User: What surface does this minibinder cover on its target, nuclear transport factor 2 from a flowering plant?

Target: MDADAVAKAFVEHYYRTFDTNRPALVSLYQDGSMLTFEGQQFLGAAAIAGKLGSLPFAQCHHDINTVDCQPSGPQGGMLVFVSGSLRTGPDEHPLKFSQMFQLLPAGGNFYVQNDMFRLNYG

Starting binder: QRLSREEFEALLKERSPVAYEGFREQARNFYPNASPEEQEARIQRNLREFAKVMREEWEEAQRLQ

Here is the predicted structure of the unmutated complex.
């Protein structure tokens, strides 16, 4: 499976889980993982899960427009850059967003080492 | 988007079992050689931090009123 296919599969899994079973995302992070959410930083899977769990996105749907992927260092990591739109409820207007993941290999799978999310306000 | 305290507590109760399972999976994936007692201690510490951060974010949202 090439890097582009791996990145797209990760993105599908991530946002499906975010939209349907958000607290389960915690298993994708570890103690050294960092999330920057709209400029605010959270270190470690527990803090990250707490932040994501607190978001006022009661009914959430991500529409993914673009997924870019490139290598992140010589040890098999990847940078994944996502753009799309997000609805936070059934009658809410879509919000444009960008998100970057740094994926590192562990145990035959990938985990999120770095995660940066930003709403694109125009 | 502003939750009452009752709504927040219900949300936390709803999400904690799923977070527990996620922390259990994370502990297996990243600390497979830790004893069952050590893995459970890690899960519980992570659950406490999860709940703490959820509450801090909810409290901050209340102050922005």
């Amino acid at each position: 499976m090439d890097a582009d296919a791996v990145a797209k599969a990760f993105v599908e899994h991530y946002y499906r889980t975010f939209d349907t079973n958000r607290p389960a995302l915690v298993s994708l992070y570890q103690d050294g993982s960092m999330l920057t959410f709209e400029g605010q930083q959270f270190l470690g899977a527990a803090a990250i899960a707490g932040k994501l769990g607190s978001l006022p996105f009661a009914q959430c749907h991500h529409d993914i427009n673009t997924v870019d992927c490139q290598p992140s260092g010589p040890q098999g990591g990847m940078l994944v850059f996502v753009s799309g739109s997000l609805r936070t409820g059934p009658d809410e207007h879509p919000l444009k967003f960008s998100q970057m993941f740094q994926l590192l290999p562990a145990g035959g799978n990938f985990y999120v080492q770095n995660d940066m999310f930003r709403l694109n306000y125009g | 988007q502003r939750l009452s305290r009752e709504e927040f507590e219900a949300l936390l109760k709803e999400r904690s079992p799923v977070a527990y399972e996620g922390f259990r999976e994370q502990a297996r994936n990243f600390y497979p050689n830790a004893s069952p007692e050590e893995q459970e201690a890690r899960i519980q510490r992570n659950l406490r931090e999860f709940a703490k951060v959820m509450r801090e974010e909810w409290e901050e949202a209340q102050r922005l009123q």

Advisor: The binder's two helices cover a mostly helical patch rich in alanine and glycine, with polar and charged residues around it. All structures and outcomes here are computed predictions, with no experimental measurement behind them.

User: What does changing the binder's glutamine 1 to leucine do?

Advisor: The predicted effect is neutral, so the starting design remains the current lead. Gln1, in a loop, rests against the target's Pro56, which leucine only grazes. The hydrogen bond from binder Glu57 to target Gln40 also disappears, at no apparent cost.

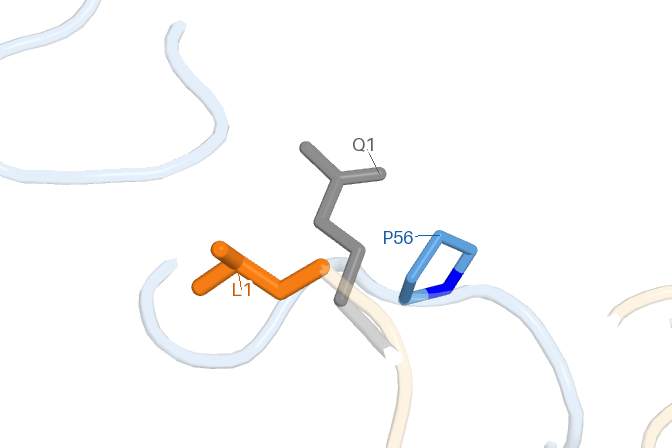
Glutamine 1 to leucine near target Pro56, with the old side chain gray, the new one orange and target residues blue. These views use one predicted model apiece and draw its polar contacts as dashes; the text follows the consensus of the predictions, so the two can differ.

User: And glutamate 57 to isoleucine?

Advisor: This variant is predicted to bind far more weakly. Glu57, in the second helix, forms a salt bridge with target Lys51, hydrogen-bonds to Gln40 and touches Phe42 and Ser54. Isoleucine cannot make the polar interactions, which may explain why the binder has no reliable placement.

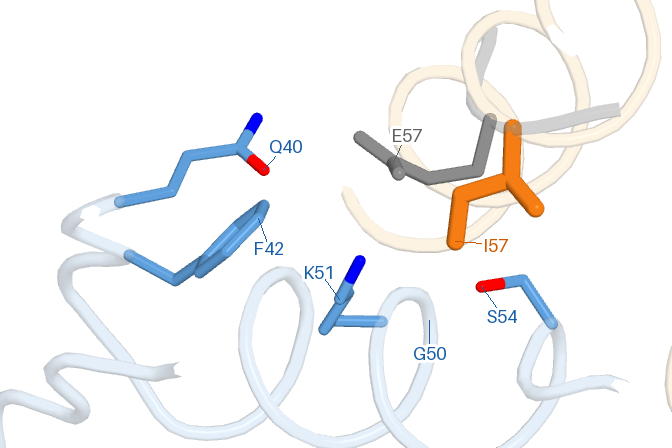
Glutamine-free side-chain comparison of glutamate 57 to isoleucine, overlaid on the earlier pose beside target Gln40, Phe42 and Lys51.

User: What about glutamate 49 to phenylalanine?

Advisor: It is expected to hurt badly. Glu49, also in the second helix, lies against target Ala46. With phenylalanine the binding arrangement becomes uncertain, and that modest original contact does not explain why.

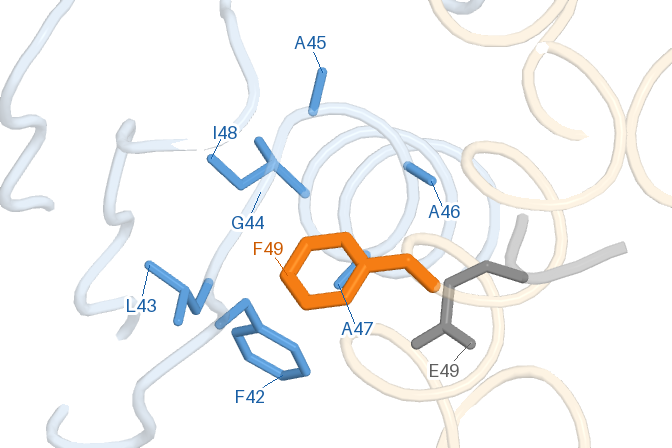
Glutamate 49 to phenylalanine, overlaid on the earlier pose near target Ala46 and Ala47.

User: And glutamate 49 to valine?

Advisor: It also underperforms severely in silico, with no dependable position against target Ala46. Valine is small, so bulk alone is unlikely to be the problem.

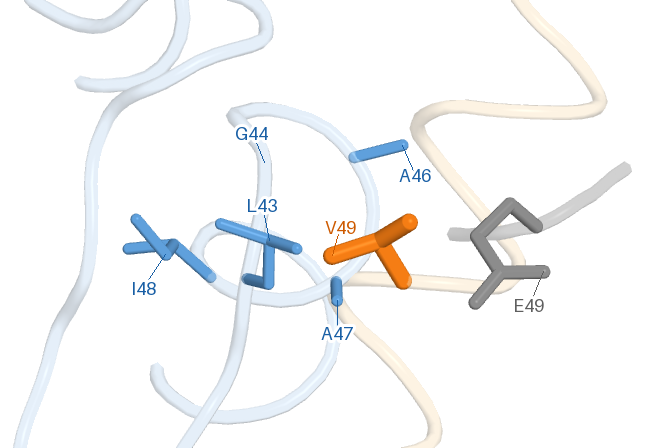
Glutamate 49 to valine, overlaid on the earlier pose near target Gly44, Ala46 and Ala47.

User: How does alanine 19 to valine fare?

Advisor: It is predicted to bind far more tightly and becomes the current lead. Ala19, in the first helix, scarcely reaches target Pro23 and Val26, whereas valine sits against Pro23, probably filling a small hydrophobic gap. Binder Gln26 gains a hydrogen bond to target Val26's backbone, while binder Gln1 and Glu25 ease away from target Pro56 and Ser27.

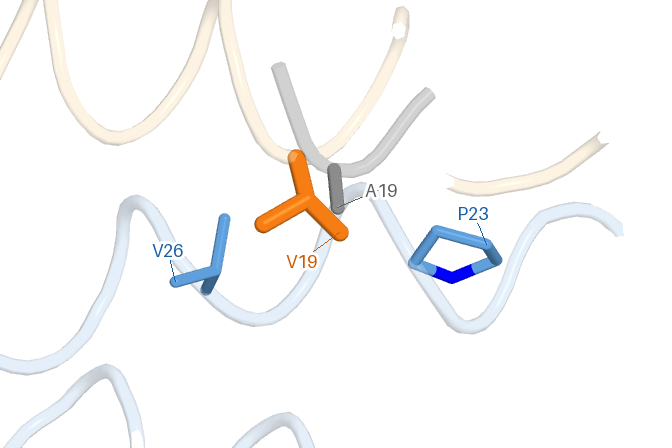
Alanine 19 to valine beside target Pro23 and Val26.

User: With Val19 in place, what about valine 18 to isoleucine?

Advisor: Predicted binding is essentially unchanged, so Val18 stays. Both side chains meet target Pro23 and Ala24. New contacts from binder Arg15 to target Gly53 and binder Glu49 to target Ala47 bring no evident benefit.

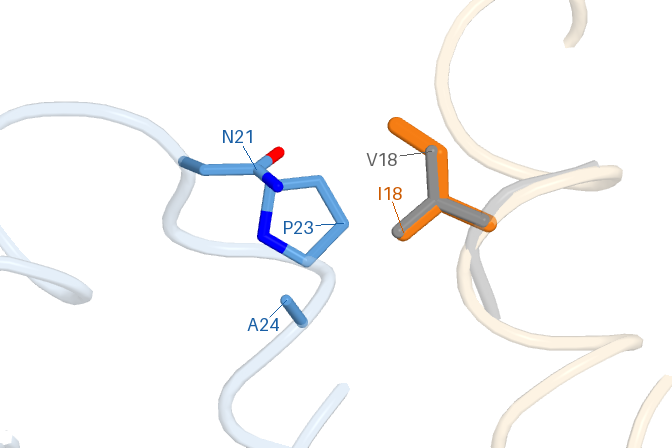
Valine 18 to isoleucine beside target Asn21, Pro23 and Ala24.

User: Phenylalanine 23 to glutamate?

Advisor: This substitution is predicted to destabilize the complex greatly. Phe23 reaches from the first helix to cover target Val26, Ala45 and Ala46. Glutamate leaves the docking uncertain, plausibly because burying a charge against nonpolar residues is costly.

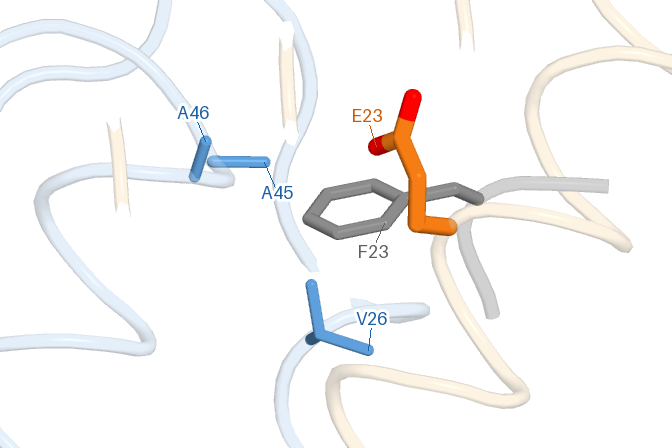
Phenylalanine 23 to glutamate, overlaid on the earlier pose near target Val26, Ala45 and Ala46.

User: What happens with glutamate 57 to arginine?

Advisor: The predicted effect is strongly negative, and no trustworthy arrangement emerges. Arginine replaces the salt-bridge partner of target Lys51 with a positive charge that would probably repel it.

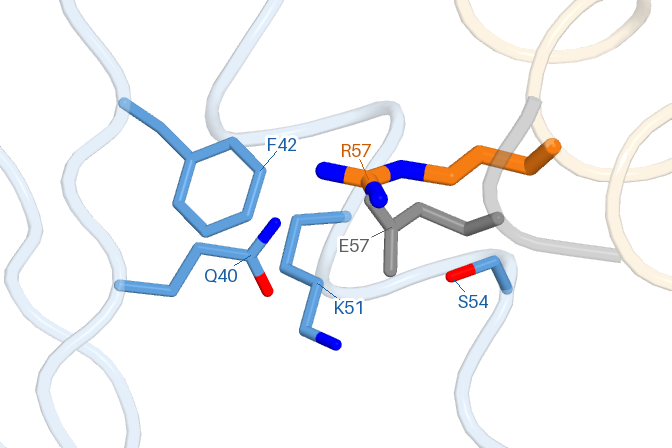
Glutamate 57 to arginine with target Gln40, Phe42, Lys51 and Ser54.

User: And valine 19 to lysine?

Advisor: Much weaker binding is predicted. Valine's fit against target Pro23 gives way to an unresolved interface, suggesting that a long, charged side chain does not suit this small nonpolar space.

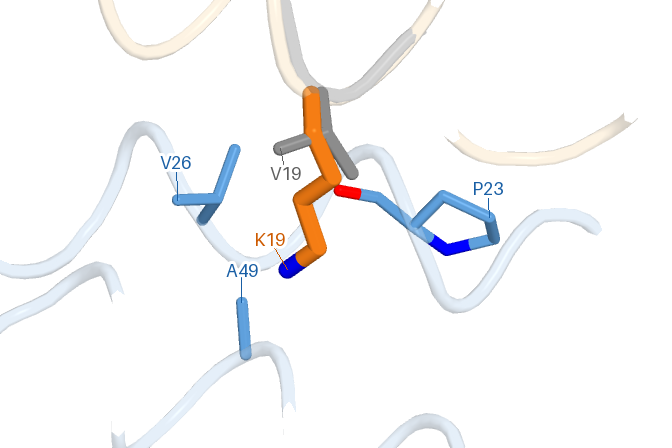
Valine 19 to lysine, overlaid on the earlier pose near target Pro23, Val26 and Ala49.

User: Glutamate 49 to isoleucine?

Advisor: The variant underperforms the current lead by a wide margin in silico and cannot be placed reliably. Phenylalanine, valine and isoleucine all remove a charge, so glutamate's charge or polarity may matter beyond its contact with target Ala46.

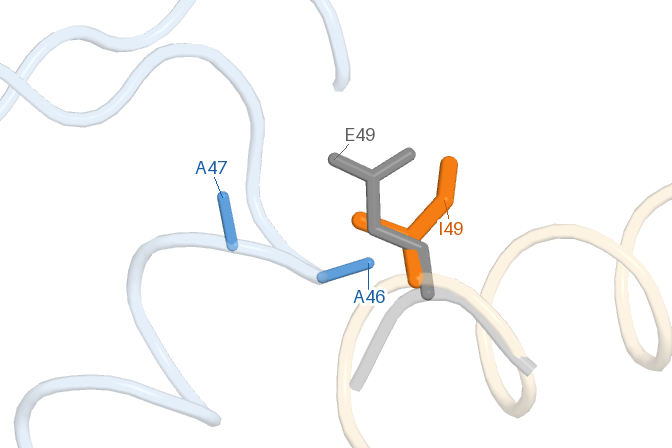
Glutamate 49 to isoleucine, overlaid on the earlier pose near target Ala46 and Ala47.

User: How about phenylalanine 23 to lysine?

Advisor: It is expected to hurt greatly. The ring covering target Val26, Ala45 and Ala46 is gone, and the binder's position is in doubt. Since either charge fares poorly, this patch seems to need a hydrophobic partner.

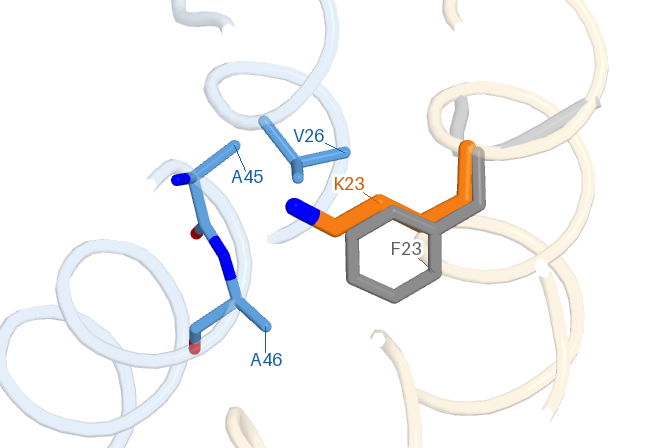
Phenylalanine 23 to lysine, overlaid on the earlier pose near target Val26, Ala45 and Ala46.

User: And glutamate 57 to lysine?

Advisor: The complex is predicted to be heavily destabilized, with no clear binding arrangement. Like isoleucine and arginine, lysine cannot form a salt bridge with target Lys51, which points to the negative charge as the important feature.

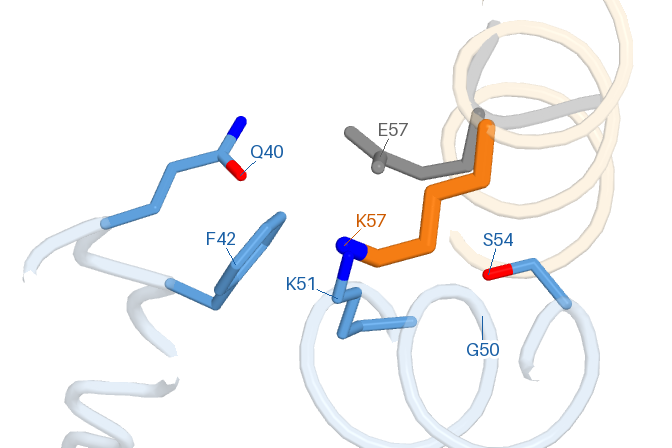
Glutamate 57 to lysine, overlaid on the earlier pose near target Phe42, Lys51 and Ser54.

User: What does glycine 22 to histidine do?

Advisor: It has a large negative predicted effect. Gly22, in the first helix, only brushes target Val26 and Ser27. Histidine presses against both, but binder Val19 loses target Pro23, and binder Gln26 loses its hydrogen bonds to the target backbone. The added bulk may prop the helix away from the surface.

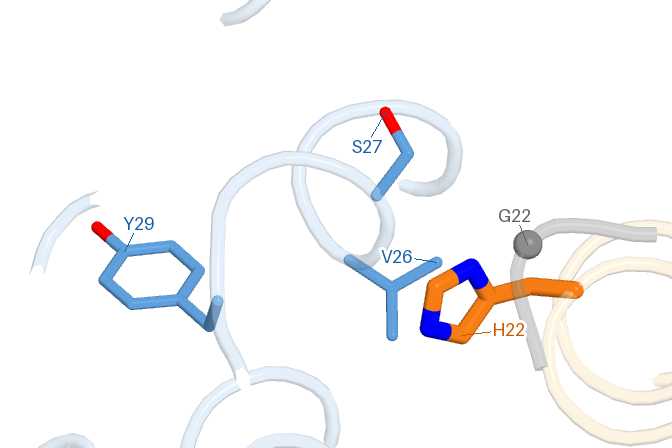
Glycine 22 to histidine beside target Val26, Ser27 and Tyr29.

User: Valine 18 to phenylalanine?

Advisor: This variant is predicted to bind more weakly. The ring keeps contact with target Pro23 but gives up Ala24. Binder Glu25 gains target Ser27, and binder Gln26 loses its bond to target Val26. Valine and isoleucine probably fit this spot better than a broad ring.

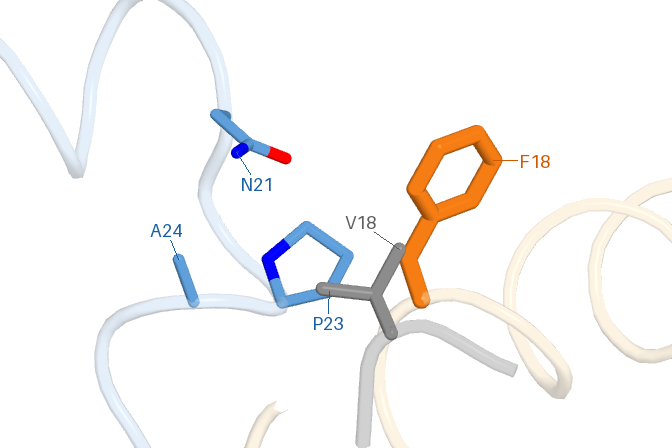
Valine 18 to phenylalanine beside target Asn21, Pro23 and Ala24.

User: And phenylalanine 50 to leucine?

Advisor: In silico, it underperforms by a long way. Phe50, in the second helix, lies over target Ala49 and Gly50. Leucine keeps those neighbors and adds Ala46, but binder Met54 and Glu57 lose contact with target Ser54 and Phe42, respectively. A flat ring may seat the helix better on such small residues.

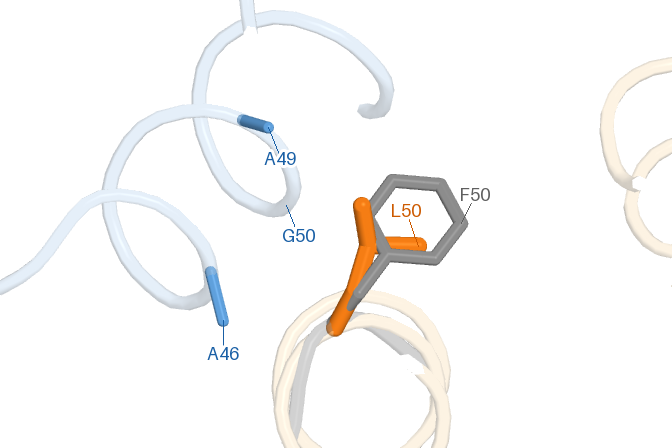
Phenylalanine 50 to leucine beside target Ala46, Ala49 and Gly50.

User: What about arginine 15 to tyrosine?

Advisor: It is predicted to stabilize the complex, and joins Val19 in the current lead. Arg15, in the first helix, touches target Pro23 and hydrogen-bonds to Gly53's backbone, but sits near the target's positive Arg22. Tyrosine lies against Pro23 and Gly53 without that charge. Relief from repulsion plausibly outweighs losing the hydrogen bond and binder Glu57's contact with target Ser54.

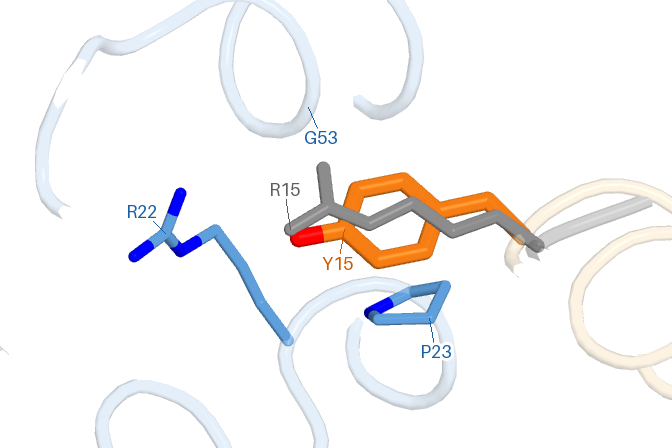
Arginine 15 to tyrosine beside target Arg22, Pro23 and Gly53.

User: Glutamine 26 to glutamate?

Advisor: It is expected neither to help nor to hurt, so the binder keeps Gln26. Glutamate gives up hydrogen bonds to the backbone of target Val26 and Tyr29 and sits near the like-charged Asp31, which loses its bond to binder Tyr31. The contacts do not explain why this is tolerated.

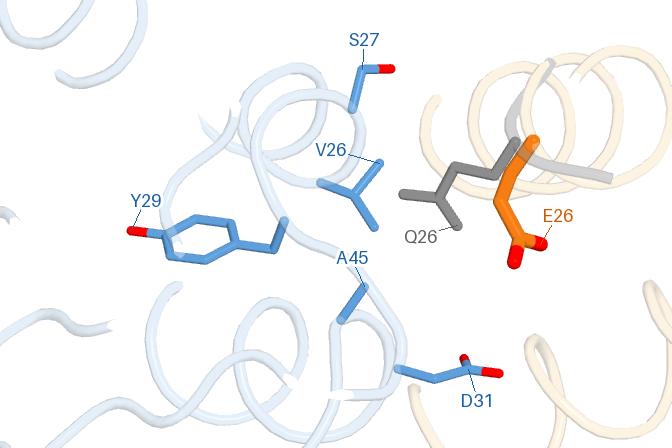
Glutamine 26 to glutamate beside target Val26, Tyr29 and Asp31.

User: And glutamine 1 to arginine?

Advisor: It performs about level with the current lead in silico and is not kept. Both side chains merely skim target Pro56, and glutamine also Thr88, suggesting that this end contributes little.

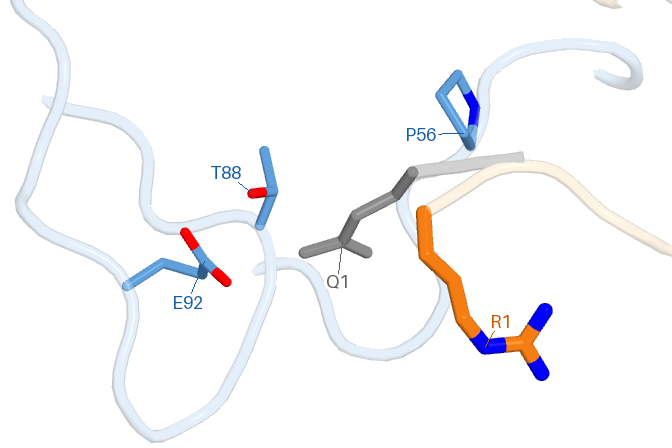
Glutamine 1 to arginine with target Pro56, Thr88 and Glu92.

User: Which design comes out best overall?

Advisor: The one combining alanine 19 to valine with arginine 15 to tyrosine. It is predicted to bind far more tightly than the start, with a confidently modelled interface.

Final binder: QRLSREEFEALLKEYSPVVYEGFREQARNFYPNASPEEQEARIQRNLREFAKVMREEWEEAQRLQ

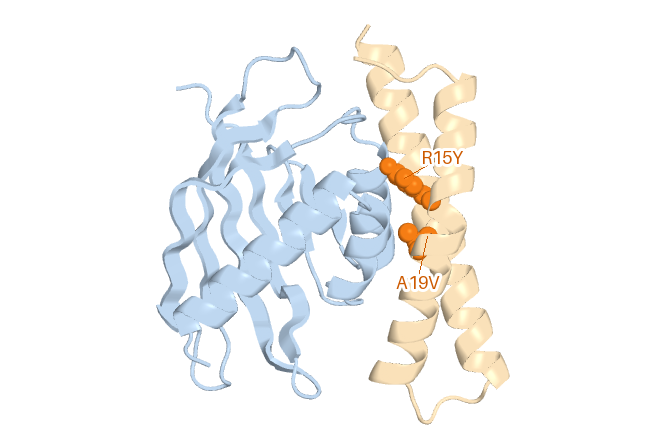
The final complex, with the target pale blue, the binder pale orange and its substituted Tyr15 and Val19 side chains as orange spheres.

User: So what does this target want from a binder?

Advisor: The predictions favor close nonpolar packing flanked by complementary charges. On the binder's first helix, that means uncharged Tyr15 near target Arg22, compact branched residues at 18 and 19 against target Pro23, and hydrophobic Phe23 over target Val26 and Ala46. On the second, they favor aromatic Phe50 over target Ala49 and Gly50, negative Glu57 opposite target Lys51, and Glu49, for less clear reasons. Binder Val53 and Met54 also cover target Gly50, and binder Arg42 pairs with target Asp31, but their importance is untested.

The predictions argue against lysine at binder position 19, either charge at 23, rings at 18 or 22, hydrophobic replacements at 49, leucine at 50, and removing or reversing the charge at 57.